A nanobody against a bacterial Ig-like domain-containing protein

We begin with a nanobody that rests all three of its binding loops, the CDRs, against an Ig-like domain-containing protein from Gammaproteobacteria. Every structure and binding outcome here is computed, not measured.

The starting nanobody: QVQLVESGGGLVQAGGSLRLSCAASGRSISTYSMAWFRQAPGKEREFVAAVRRSGSAYYADSVKGRFTISRDNAKNTVFLQMNSLKPEDTAVYYCAADPFGPGRTPDPGNTYWGQGTQVTVSS

The target: MNNHATRYGLWVLALSALSQPAQASTWQICRMDVRITEVVKRPYPQLQAQILKITPASATVECPEVGTTLTFTPETTDYQAPLPRRQWPGKGQSVRVDYRYLDGICKGDGNDYACRIKHYPLVDR

This is the structural model for those sequences.
């Protein structure tokens, strides 16, 4: 290893990563049509659903595969709060969830550790 | 859903190397974030390494520079190459798959786990 600039040869790769529009500083959105299959109780009440359709917000957004089982706490449309339990969709209902996530830098591991913040707001069709 | 089976664990002397494998079945891992966690007796399970579906990898500080995670989507398999092993690396190693992306903390109800493989590093 020759010098500090050579040790940061990954800077060229980092610049390539920084040119990617779907990188960690931007919310990624997967619009999912799901069917509620049950309410699970552990470790706390959540909805379980089957993913029926997925529409990424853009071509570069990484989304789960159709048919994947999702377990989630539904949120208000603005994703600022959990949806009150009395407003939860019931078993057998189809609803729309905007799975949105943001990847970022986590403490203690430097730039190599990815943290993902996730939200599951219910949205109107 | 996806099933995960770890292999490649064993007894190794300090300074040695092991390569763990995680064979997936039931679904392709191509749309999953894949990770390794470990748990020593009497301790909480801790994050070791993860690899995004893009191939980008990240590591716990305690293993950086010594461990390498990789994935082979064609073989539906994830690997953990462990070099310069230390006695504190002794643990059961678990493979994990998460279709909703990698995180330091496993997402309850969305993370699929293998049964684990024992790694024992002797001095």
């Amino acid at each position: 290893m020759n010098n500090h600039a050579t040790r940061y040869g990954l800077w060229v790769l980092a610049l390539s990563a920084l040119s990617q529009p779907a990188q960690a500083s931007t919310w990624q959105i997967c619009r999912m049509d799901v069917r509620i299959t049950e309410v699970v109780k552990r470790p706390y009440p959540q909805l379980q659903a089957q993913i029926l359709k997925i529409t990424p917000a853009s071509a570069t957004v990484e989304c789960p595969e159709v048919g994947t089982t999702l377990t989630f706490t539904p949120e208000t449309t603005d994703y600022q709060a959990p949806l009150p339990r009395r407003q939860w969709p019931g078993k057998g209902q189809s609803v729309r969830v905007d799975y949105r996530y943001l990847d970022g830098i986590c403490k203690g591991d430097g730039n190599d550790y990815a943290c993902r913040i996730k939200h599951y707001p219910l949205v109107d069709r | 859903q996806v099933q995960l089976v770890e292999s490649g664990g064993g007894l190794v002397q300090a300074g040695g190397s092991l390569r763990l494998s995680c064979a997936a079945s039931g679904r392709s891992i191509s749309t999953y974030s894949m990770a390794w966690f470990r748990q020593a007796p009497g301790k909480e399970r801790e994050f070791v390494a993860a690899v995004r579906r893009s191939g980008s990898a990240y590591y716990a500080d305690s293993v950086k520079g010594r461990f390498t995670i990789s994935r082979d989507n064609a073989k539906n398999t994830v690997f953990l190459q462990m070099n310069s092993l230390k006695p504190e690396d002794t643990a059961v190693y678990y493979c994990a798959a998460d279709p909703f992306g990698p995180g330091r903390t496993p997402d309850p109800g969305n993370t699929y786990w293998g049964q684990g493989t024992q790694v024992t590093v002797s001095s």

Numbering runs sequentially along each chain, without an antibody scheme. In CDR3, Phe100 lies against the target's Ile51, Pro64, Thr68, Leu70 and Tyr99, a largely hydrophobic patch. From the same loop, Asp98 and Asp107 form salt bridges with target Lys118, while Gly109 and Asn110 hydrogen-bond to target Thr71. Arg27 in CDR1 pairs with target Glu65, and in CDR2, Arg52 and Arg53 meet target Asp103 and Glu62, respectively.

Each trial makes its swaps in the best nanobody so far, the incumbent. The swaps come in groups, so an outcome belongs to the whole group.

Trial 1 makes p.Phe100Lys and p.Gly101Val. Phe100 occupies the hydrophobic patch, and Gly101 grazes target Tyr99, Arg116 and Lys118. There is reason to expect that these swaps make binding far weaker. The variant cannot be placed reliably, so we have no contacts to read. Burying a charge in that patch is probably costly, and valine may also restrict the loop.

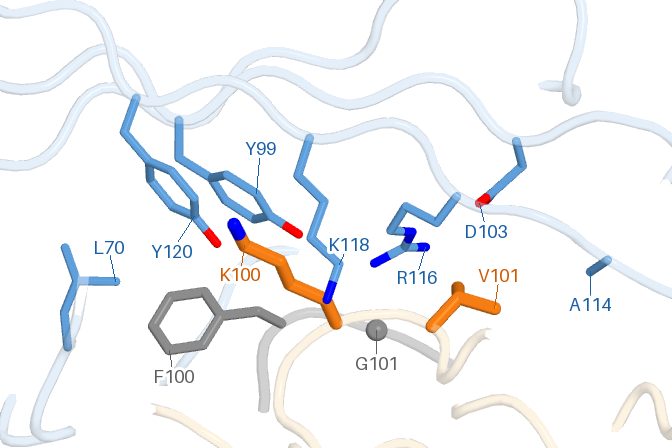
Here p.Phe100Lys and p.Gly101Val are laid onto the earlier pose, with old side chains gray, new ones orange, and target residues, including Leu70 and Tyr99, blue. Dashes in these pictures mark polar contacts in a single prediction; only those that persist from model to model count as bonds in the text.

Trial 2 pairs p.Tyr58Asn in CDR2 with p.Thr105Asp in CDR3. Tyr58 rests on target Ala114, and Thr105 brushes target Tyr113. If these swaps go ahead, the incumbent is predicted to be outperformed, so we carry both forward. Asn58 hardly reaches Ala114, and Asp105 has no lasting contact. Binder Gln1 gains a hydrogen bond to target Thr69, while binder Arg52 stops packing against target Asp103. These contacts leave the gain largely unexplained.

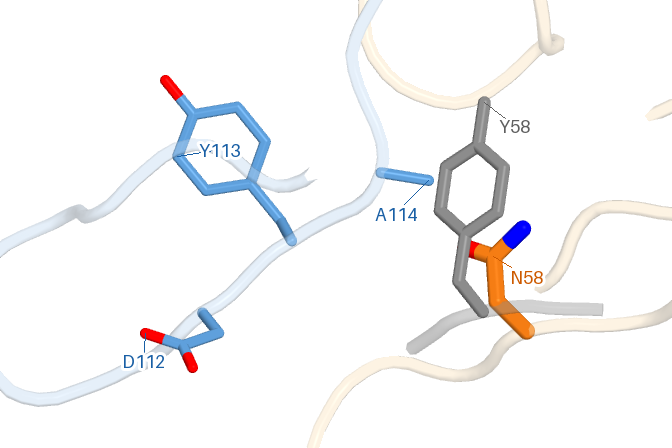
The swap p.Tyr58Asn appears beside target Asp112, Tyr113 and Ala114.

Trial 3 brings p.Arg53Phe and p.Asn58Trp. Arg53 leans on target Glu62 and hydrogen-bonds to the backbone of target Cys63, while Asn58 skims target Ala114. For this pair, the model expects binding to fall. The new rings lie against Glu62 and Ala114, but phenylalanine's side chain cannot donate the hydrogen bond, a plausible cost.

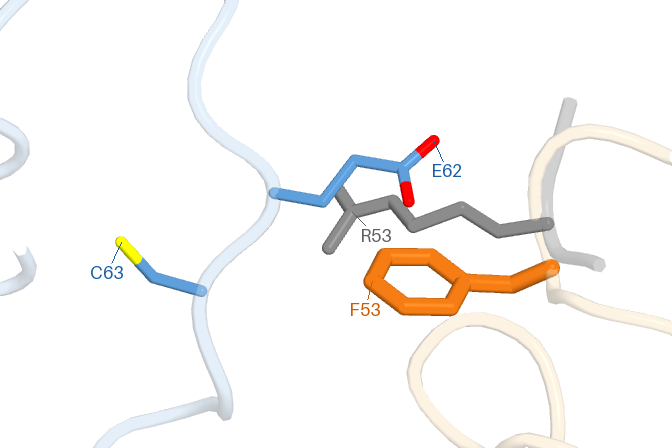
We see p.Arg53Phe with target Glu62 and Cys63.

Trial 4 combines p.Gly101Gln and p.Asn110His. Gly101 touches the target only lightly, whereas Asn110 sits against target Thr71 and hydrogen-bonds to its backbone. In simulations, the variant binds far less favorably than the incumbent. No dependable pose emerges. Perhaps the loop needs glycine's flexibility, or histidine fits poorly beside Thr71.

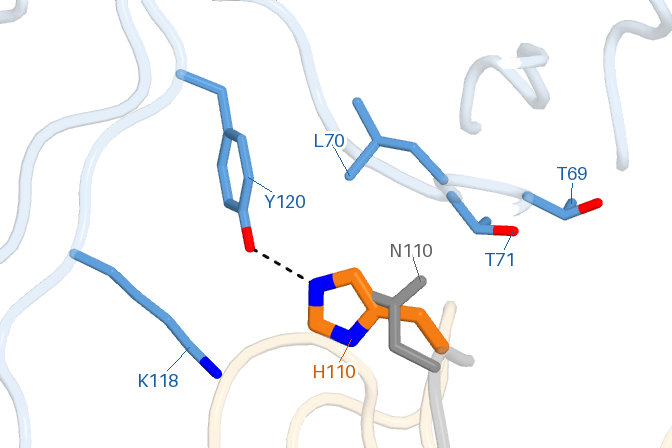
This is p.Asn110His near target Thr69, Leu70 and Thr71.

Trial 5 makes p.Asp107Tyr and p.Tyr112Leu. Asp107 pairs with target Lys118, and Tyr112 grazes target Thr69. We have reason to expect much weaker binding. Tyr107 merely brushes target Tyr44, and Leu112 finds no stable partner. A neutral ring cannot replace a salt bridge, which likely contributes.

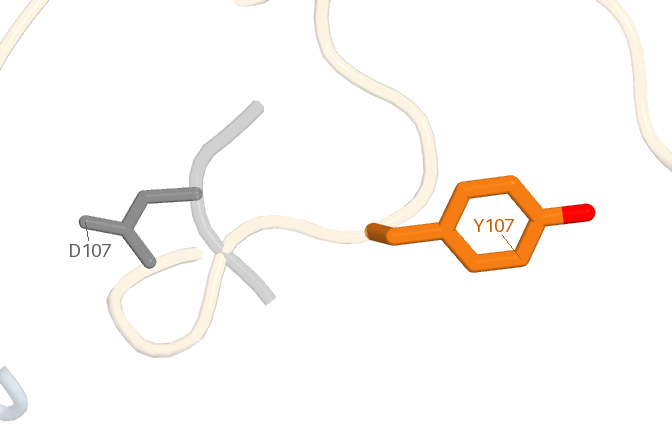
Here is p.Asp107Tyr, with the old binder laid onto the new pose.

Trial 6 takes p.Gly109Ala and p.Asn110Asp, replacing residues that both hydrogen-bond to target Thr71. If they go ahead, the incumbent is expected to remain by far the better binder. Both new residues rest against Thr71, Asp110 hydrogen-bonds to it, and binder Thr31 gains a hydrogen bond to target Glu65. But binder Asp107 loses its salt bridge to target Lys118, suggesting that local contacts come at the expense of the wider loop.

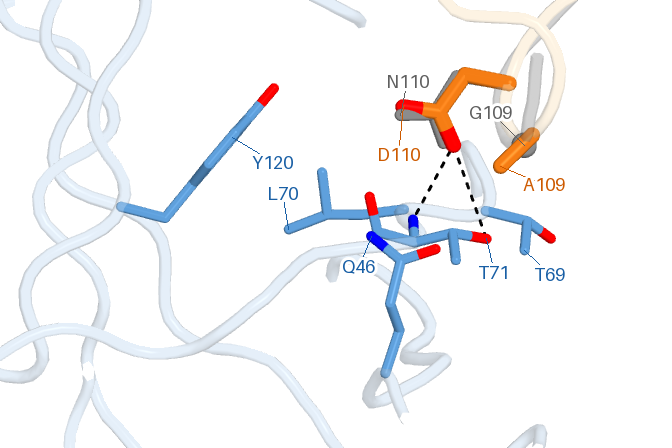
The swaps p.Gly109Ala and p.Asn110Asp appear with target Leu70, Thr71 and Tyr120.

Trial 7 joins p.Ser54Lys to p.Phe100Ile. Ser54 just reaches target Glu62, and Phe100 covers the hydrophobic patch. The model expects binding to fall steeply. Lys54 holds nothing steadily. Ile100 keeps target Pro64, Leu70 and Tyr99, but loses the remaining packing and the backbone hydrogen bonds. Binder Arg52 gains a salt bridge to Glu62, yet the one from binder Asp107 to target Lys118 breaks. Isoleucine, branching next to the backbone, may seat the loop badly.

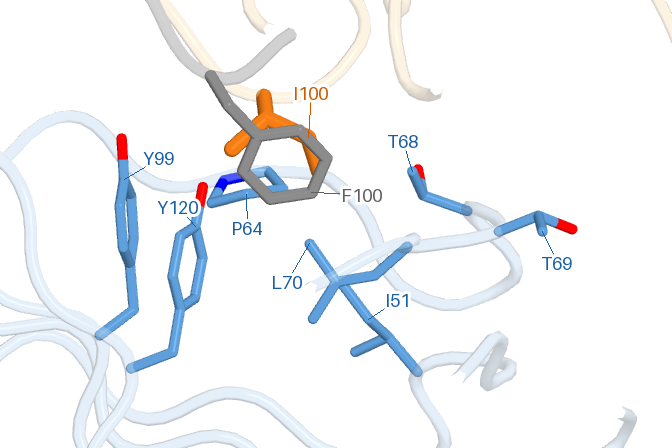
We see p.Phe100Ile among target Ile51, Pro64, Leu70 and Tyr99.

Trial 8 makes p.Asp107Glu and p.Asn110Asp, at the partners of target Lys118 and Thr71, respectively. In the simulated complex, this variant binds much less favorably than the incumbent. Its placement is uncertain. Glutamate preserves the charge, so its extra length, or the added acid at binder position 110, may be the trouble.

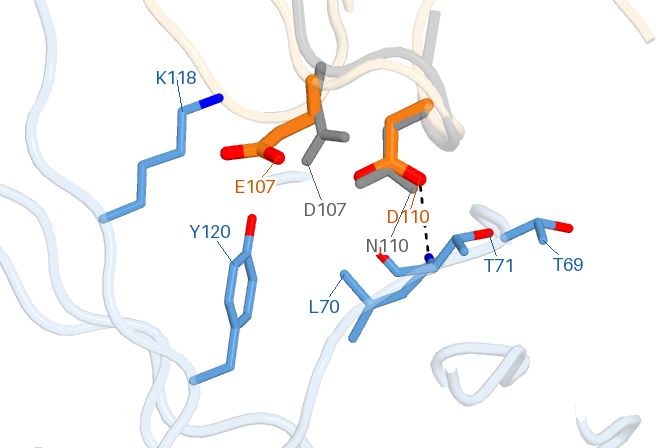
Here p.Asp107Glu and p.Asn110Asp appear with target Thr71, Lys118 and Tyr120.

Trial 9 groups p.Arg27Phe, p.Arg104Thr and p.Asp107Lys. Arg27 engages target Glu65, Val66 and Gly67, Arg104 lies against target Tyr113, and Asp107 pairs with target Lys118. There is reason to expect that these swaps weaken binding greatly. Without a trustworthy pose we can only infer why: they remove salt bridges and could set lysine against lysine.

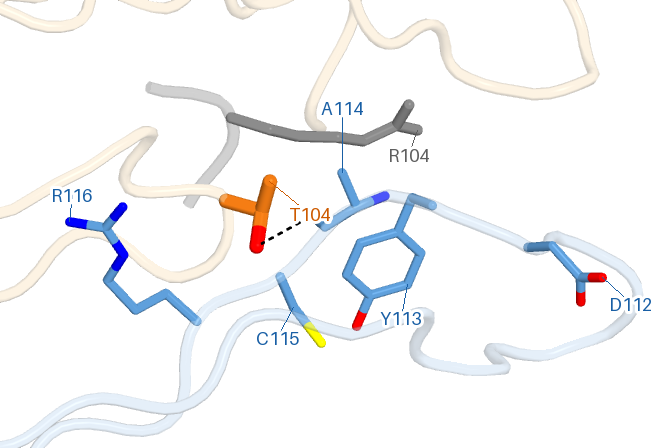
This is p.Arg104Thr beside target Tyr113, Ala114 and Arg116.

Trial 10 pairs p.Ser33Thr in CDR1 with p.Pro102Leu in CDR3. Ser33 has no regular target contact, and Pro102 rests on target Cys115 and Arg116. With these swaps in place, the incumbent is predicted to be outperformed, and we keep both. Thr33 likewise has no regular contact, while Leu102 extends the packing to target Ala114. Binder Arg52 also no longer sits near the similarly charged Arg116. Broader packing and less repulsion could both help.

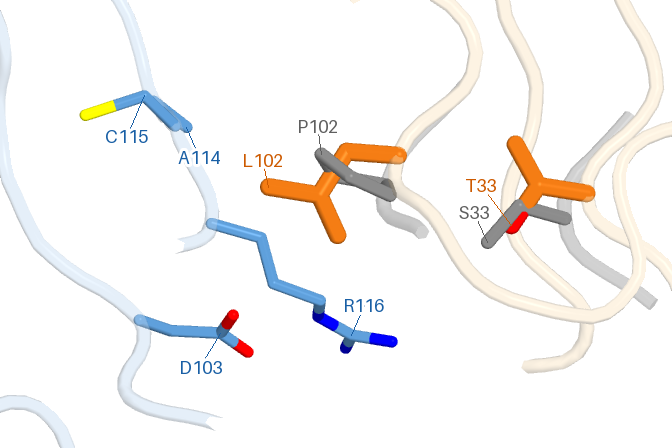
The swaps p.Pro102Leu and p.Ser33Thr appear with target Ala114, Cys115 and Arg116.

Trial 11 makes p.Phe100Leu and p.Tyr112Asn. Phe100 fills its patch, and Tyr112 skims target Thr69. The model expects binding to hold about level, and the incumbent stays. Leu100 lies against target Leu70, Tyr99 and Lys118, keeping the backbone hydrogen bonds to target Tyr99 and Arg116. Asn112 has no steady partner, and some contact with target Thr71 is lost. It seems the patch can accept a hydrophobic side chain without a ring.

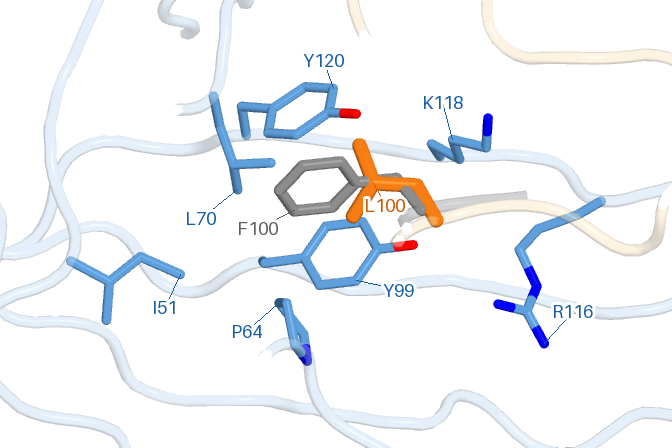
We see p.Phe100Leu among target Leu70, Tyr99 and Lys118.

Trial 12 brings p.Leu102Ile and p.Arg104Tyr. Leu102 spans target Ala114 to Arg116, and Arg104 leans on target Tyr113. In simulations, the variant binds far less favorably than the incumbent. Tyr104 still meets Tyr113, but Ile102 loses its hold, and binder Arg52 is again near Arg116. Those changes may outweigh a regained salt bridge from binder Asp98 to target Lys118.

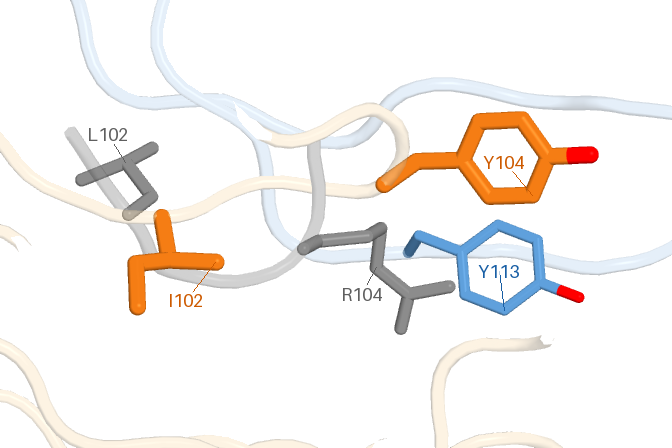
Here are p.Leu102Ile and p.Arg104Tyr with target Tyr113, the old binder laid onto the new pose.

Trial 13 combines p.Gly101Ala, p.Leu102Phe and p.Tyr112Val. Gly101 and Tyr112 make glancing contacts, while Leu102 covers target Ala114 to Arg116. We have reason to expect weaker binding. Phe102 adds target Asp103 to that packing, Ala101 grazes Arg116, and Val112 has no lasting contact. However, binder Pro99 comes away from target Thr68, and binder Phe100 from target Ile51. The added bulk may shift the neighboring stretch of loop.

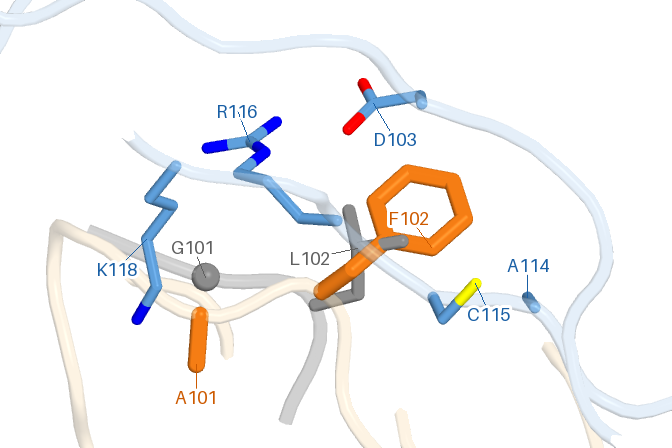
The swaps p.Leu102Phe and p.Gly101Ala appear beside target Asp103, Cys115 and Arg116.

Trial 14 makes p.Arg53Trp and p.Gly101Leu. Arg53 now has a salt bridge to target Glu62 alongside its hydrogen bond to target Cys63, and Gly101 brushes target Tyr99, Arg116 and Lys118. If these swaps go ahead, the incumbent is predicted to be much the better binder. The variant finds no convincing pose, possibly because it gives up both arginine's polar contacts and glycine's backbone freedom.

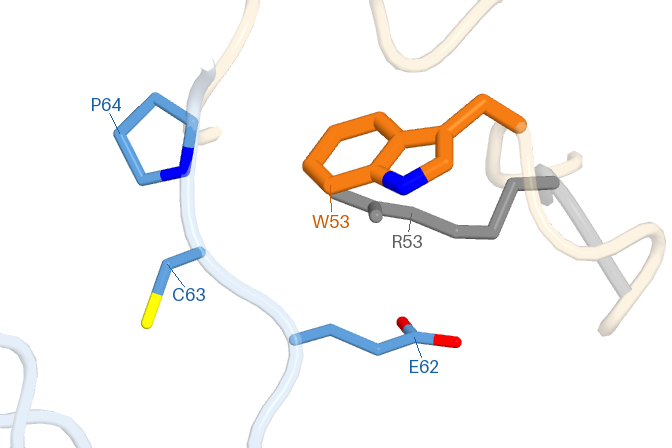
This is p.Arg53Trp near target Glu62, Cys63 and Pro64.

Trial 15 groups p.Ser28Thr, p.Asn58Phe and p.Asp98Ser. In the incumbent, none of these residues touches the target consistently. For this group, the model expects binding to rise, and we adopt all three. Phe58 settles on target Ala114, Thr28 grazes target Glu65, and Ser98 has no steady contact. Binder Arg104 gains a hydrogen bond to target Tyr113, and binder Pro108 meets target Pro43, although binder Arg27 and Phe100 shed some contacts. The new packing and a small adjustment of CDR3 may both contribute.

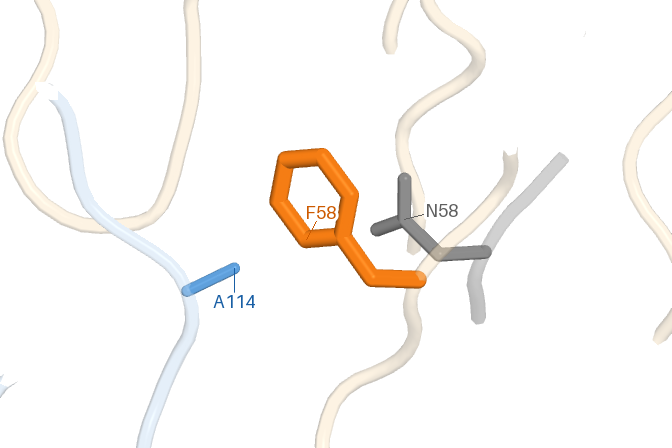
We see p.Asn58Phe beside target Ala114.

Trial 16 takes p.Phe100Ser, p.Arg104Gln and p.Asp107Asn. The old residues hold the target's hydrophobic patch, Tyr113 and Lys118, respectively. In the simulated complex, the variant binds far less favorably than the incumbent. Its position is unresolved, but serine presumably leaves the patch uncovered, and asparagine cannot form a salt bridge.

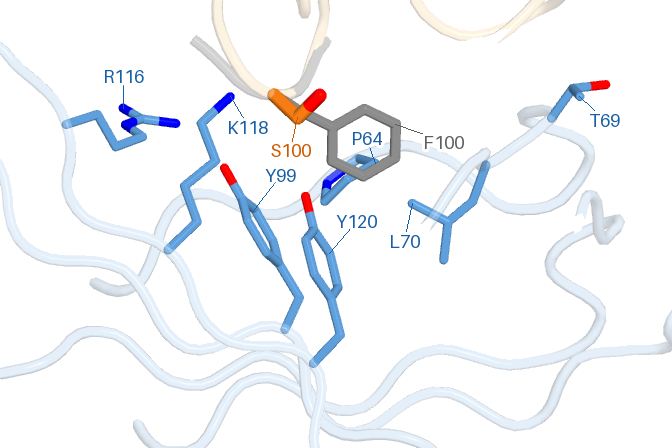
Here p.Phe100Ser is laid onto the earlier pose, among target Pro64, Leu70 and Tyr99.

Trial 17 pairs p.Gly101Tyr with p.Arg104Tyr. Gly101 skims target Tyr99, Arg116 and Lys118, while Arg104 lies against target Tyr113 and hydrogen-bonds to it. There is reason to expect that the pair makes binding weaker. Tyr101 finds room against target Cys115 and Arg116 and hydrogen-bonds to the backbone of target Ala114, while Tyr104 keeps only the packing. Binder Phe100 trades its backbone bonds to target Tyr99 and Lys118 for a bond to Arg116, and binder Asp107 loses its salt bridge. The new contacts apparently do not repay that rearrangement.

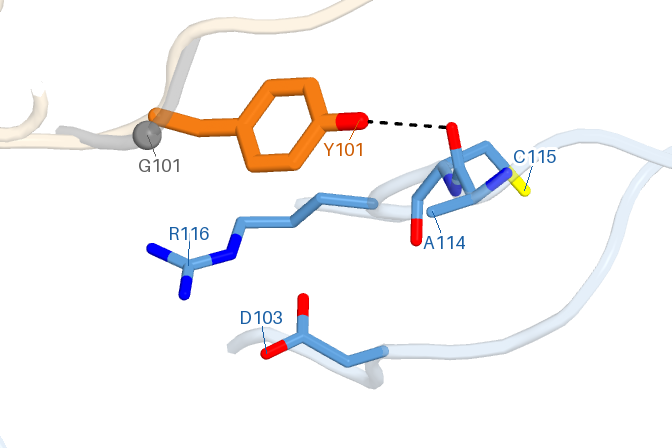
The swap p.Gly101Tyr appears with target Ala114, Cys115 and Arg116.

The best design overall is therefore the one from trial 15, predicted to bind far better than the start. Relative to that start, it carries p.Ser28Thr, p.Ser33Thr, p.Tyr58Phe, p.Asp98Ser, p.Pro102Leu and p.Thr105Asp, and its interface is modelled with confidence.

Its sequence: QVQLVESGGGLVQAGGSLRLSCAASGRTISTYTMAWFRQAPGKEREFVAAVRRSGSAFYADSVKGRFTISRDNAKNTVFLQMNSLKPEDTAVYYCAASPFGLGRDPDPGNTYWGQGTQVTVSS

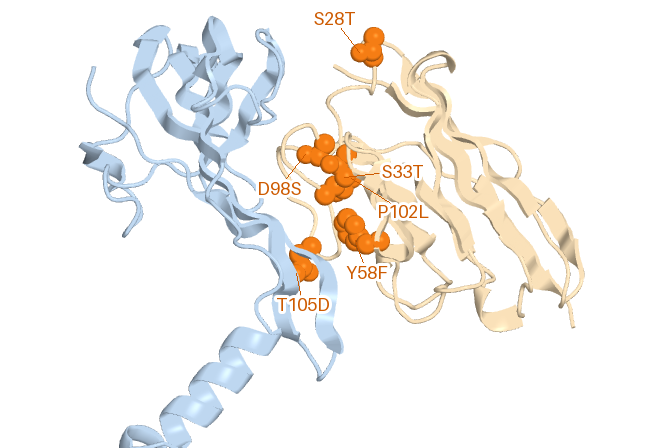
The whole final complex shows the target in pale blue, the binder in pale orange, and side chains that differ from the start as orange spheres.

So what does this target want? The predictions favor an interface carried by CDR3. Binder position 100 suits phenylalanine, or apparently leucine, against target Leu70 and Tyr99, with the backbone placed for hydrogen bonding. Position 107 suits aspartate facing target Lys118: every variant that replaces it or loses that salt bridge is predicted to bind worse. The favored designs also keep binder Gly101, probably for flexibility, binder Arg104 against target Tyr113, and binder Gly109 and Asn110 against target Thr71. Outside CDR3, they keep the binder's positively charged Arg27 and Arg53 opposite target Glu65 and Glu62.

There seems to be more freedom near target Ala114. Phenylalanine at binder position 58 and leucine at 102 each accompany a predicted gain, though so does asparagine at 58, and Leu102 is not among the final model's main contacts. With the caution that no swap is tested alone, the predictions argue against polar side chains or isoleucine at binder position 100, against replacing Gly101 or Asn110, and against extra bulk that gains a local contact while displacing the loop's existing anchors.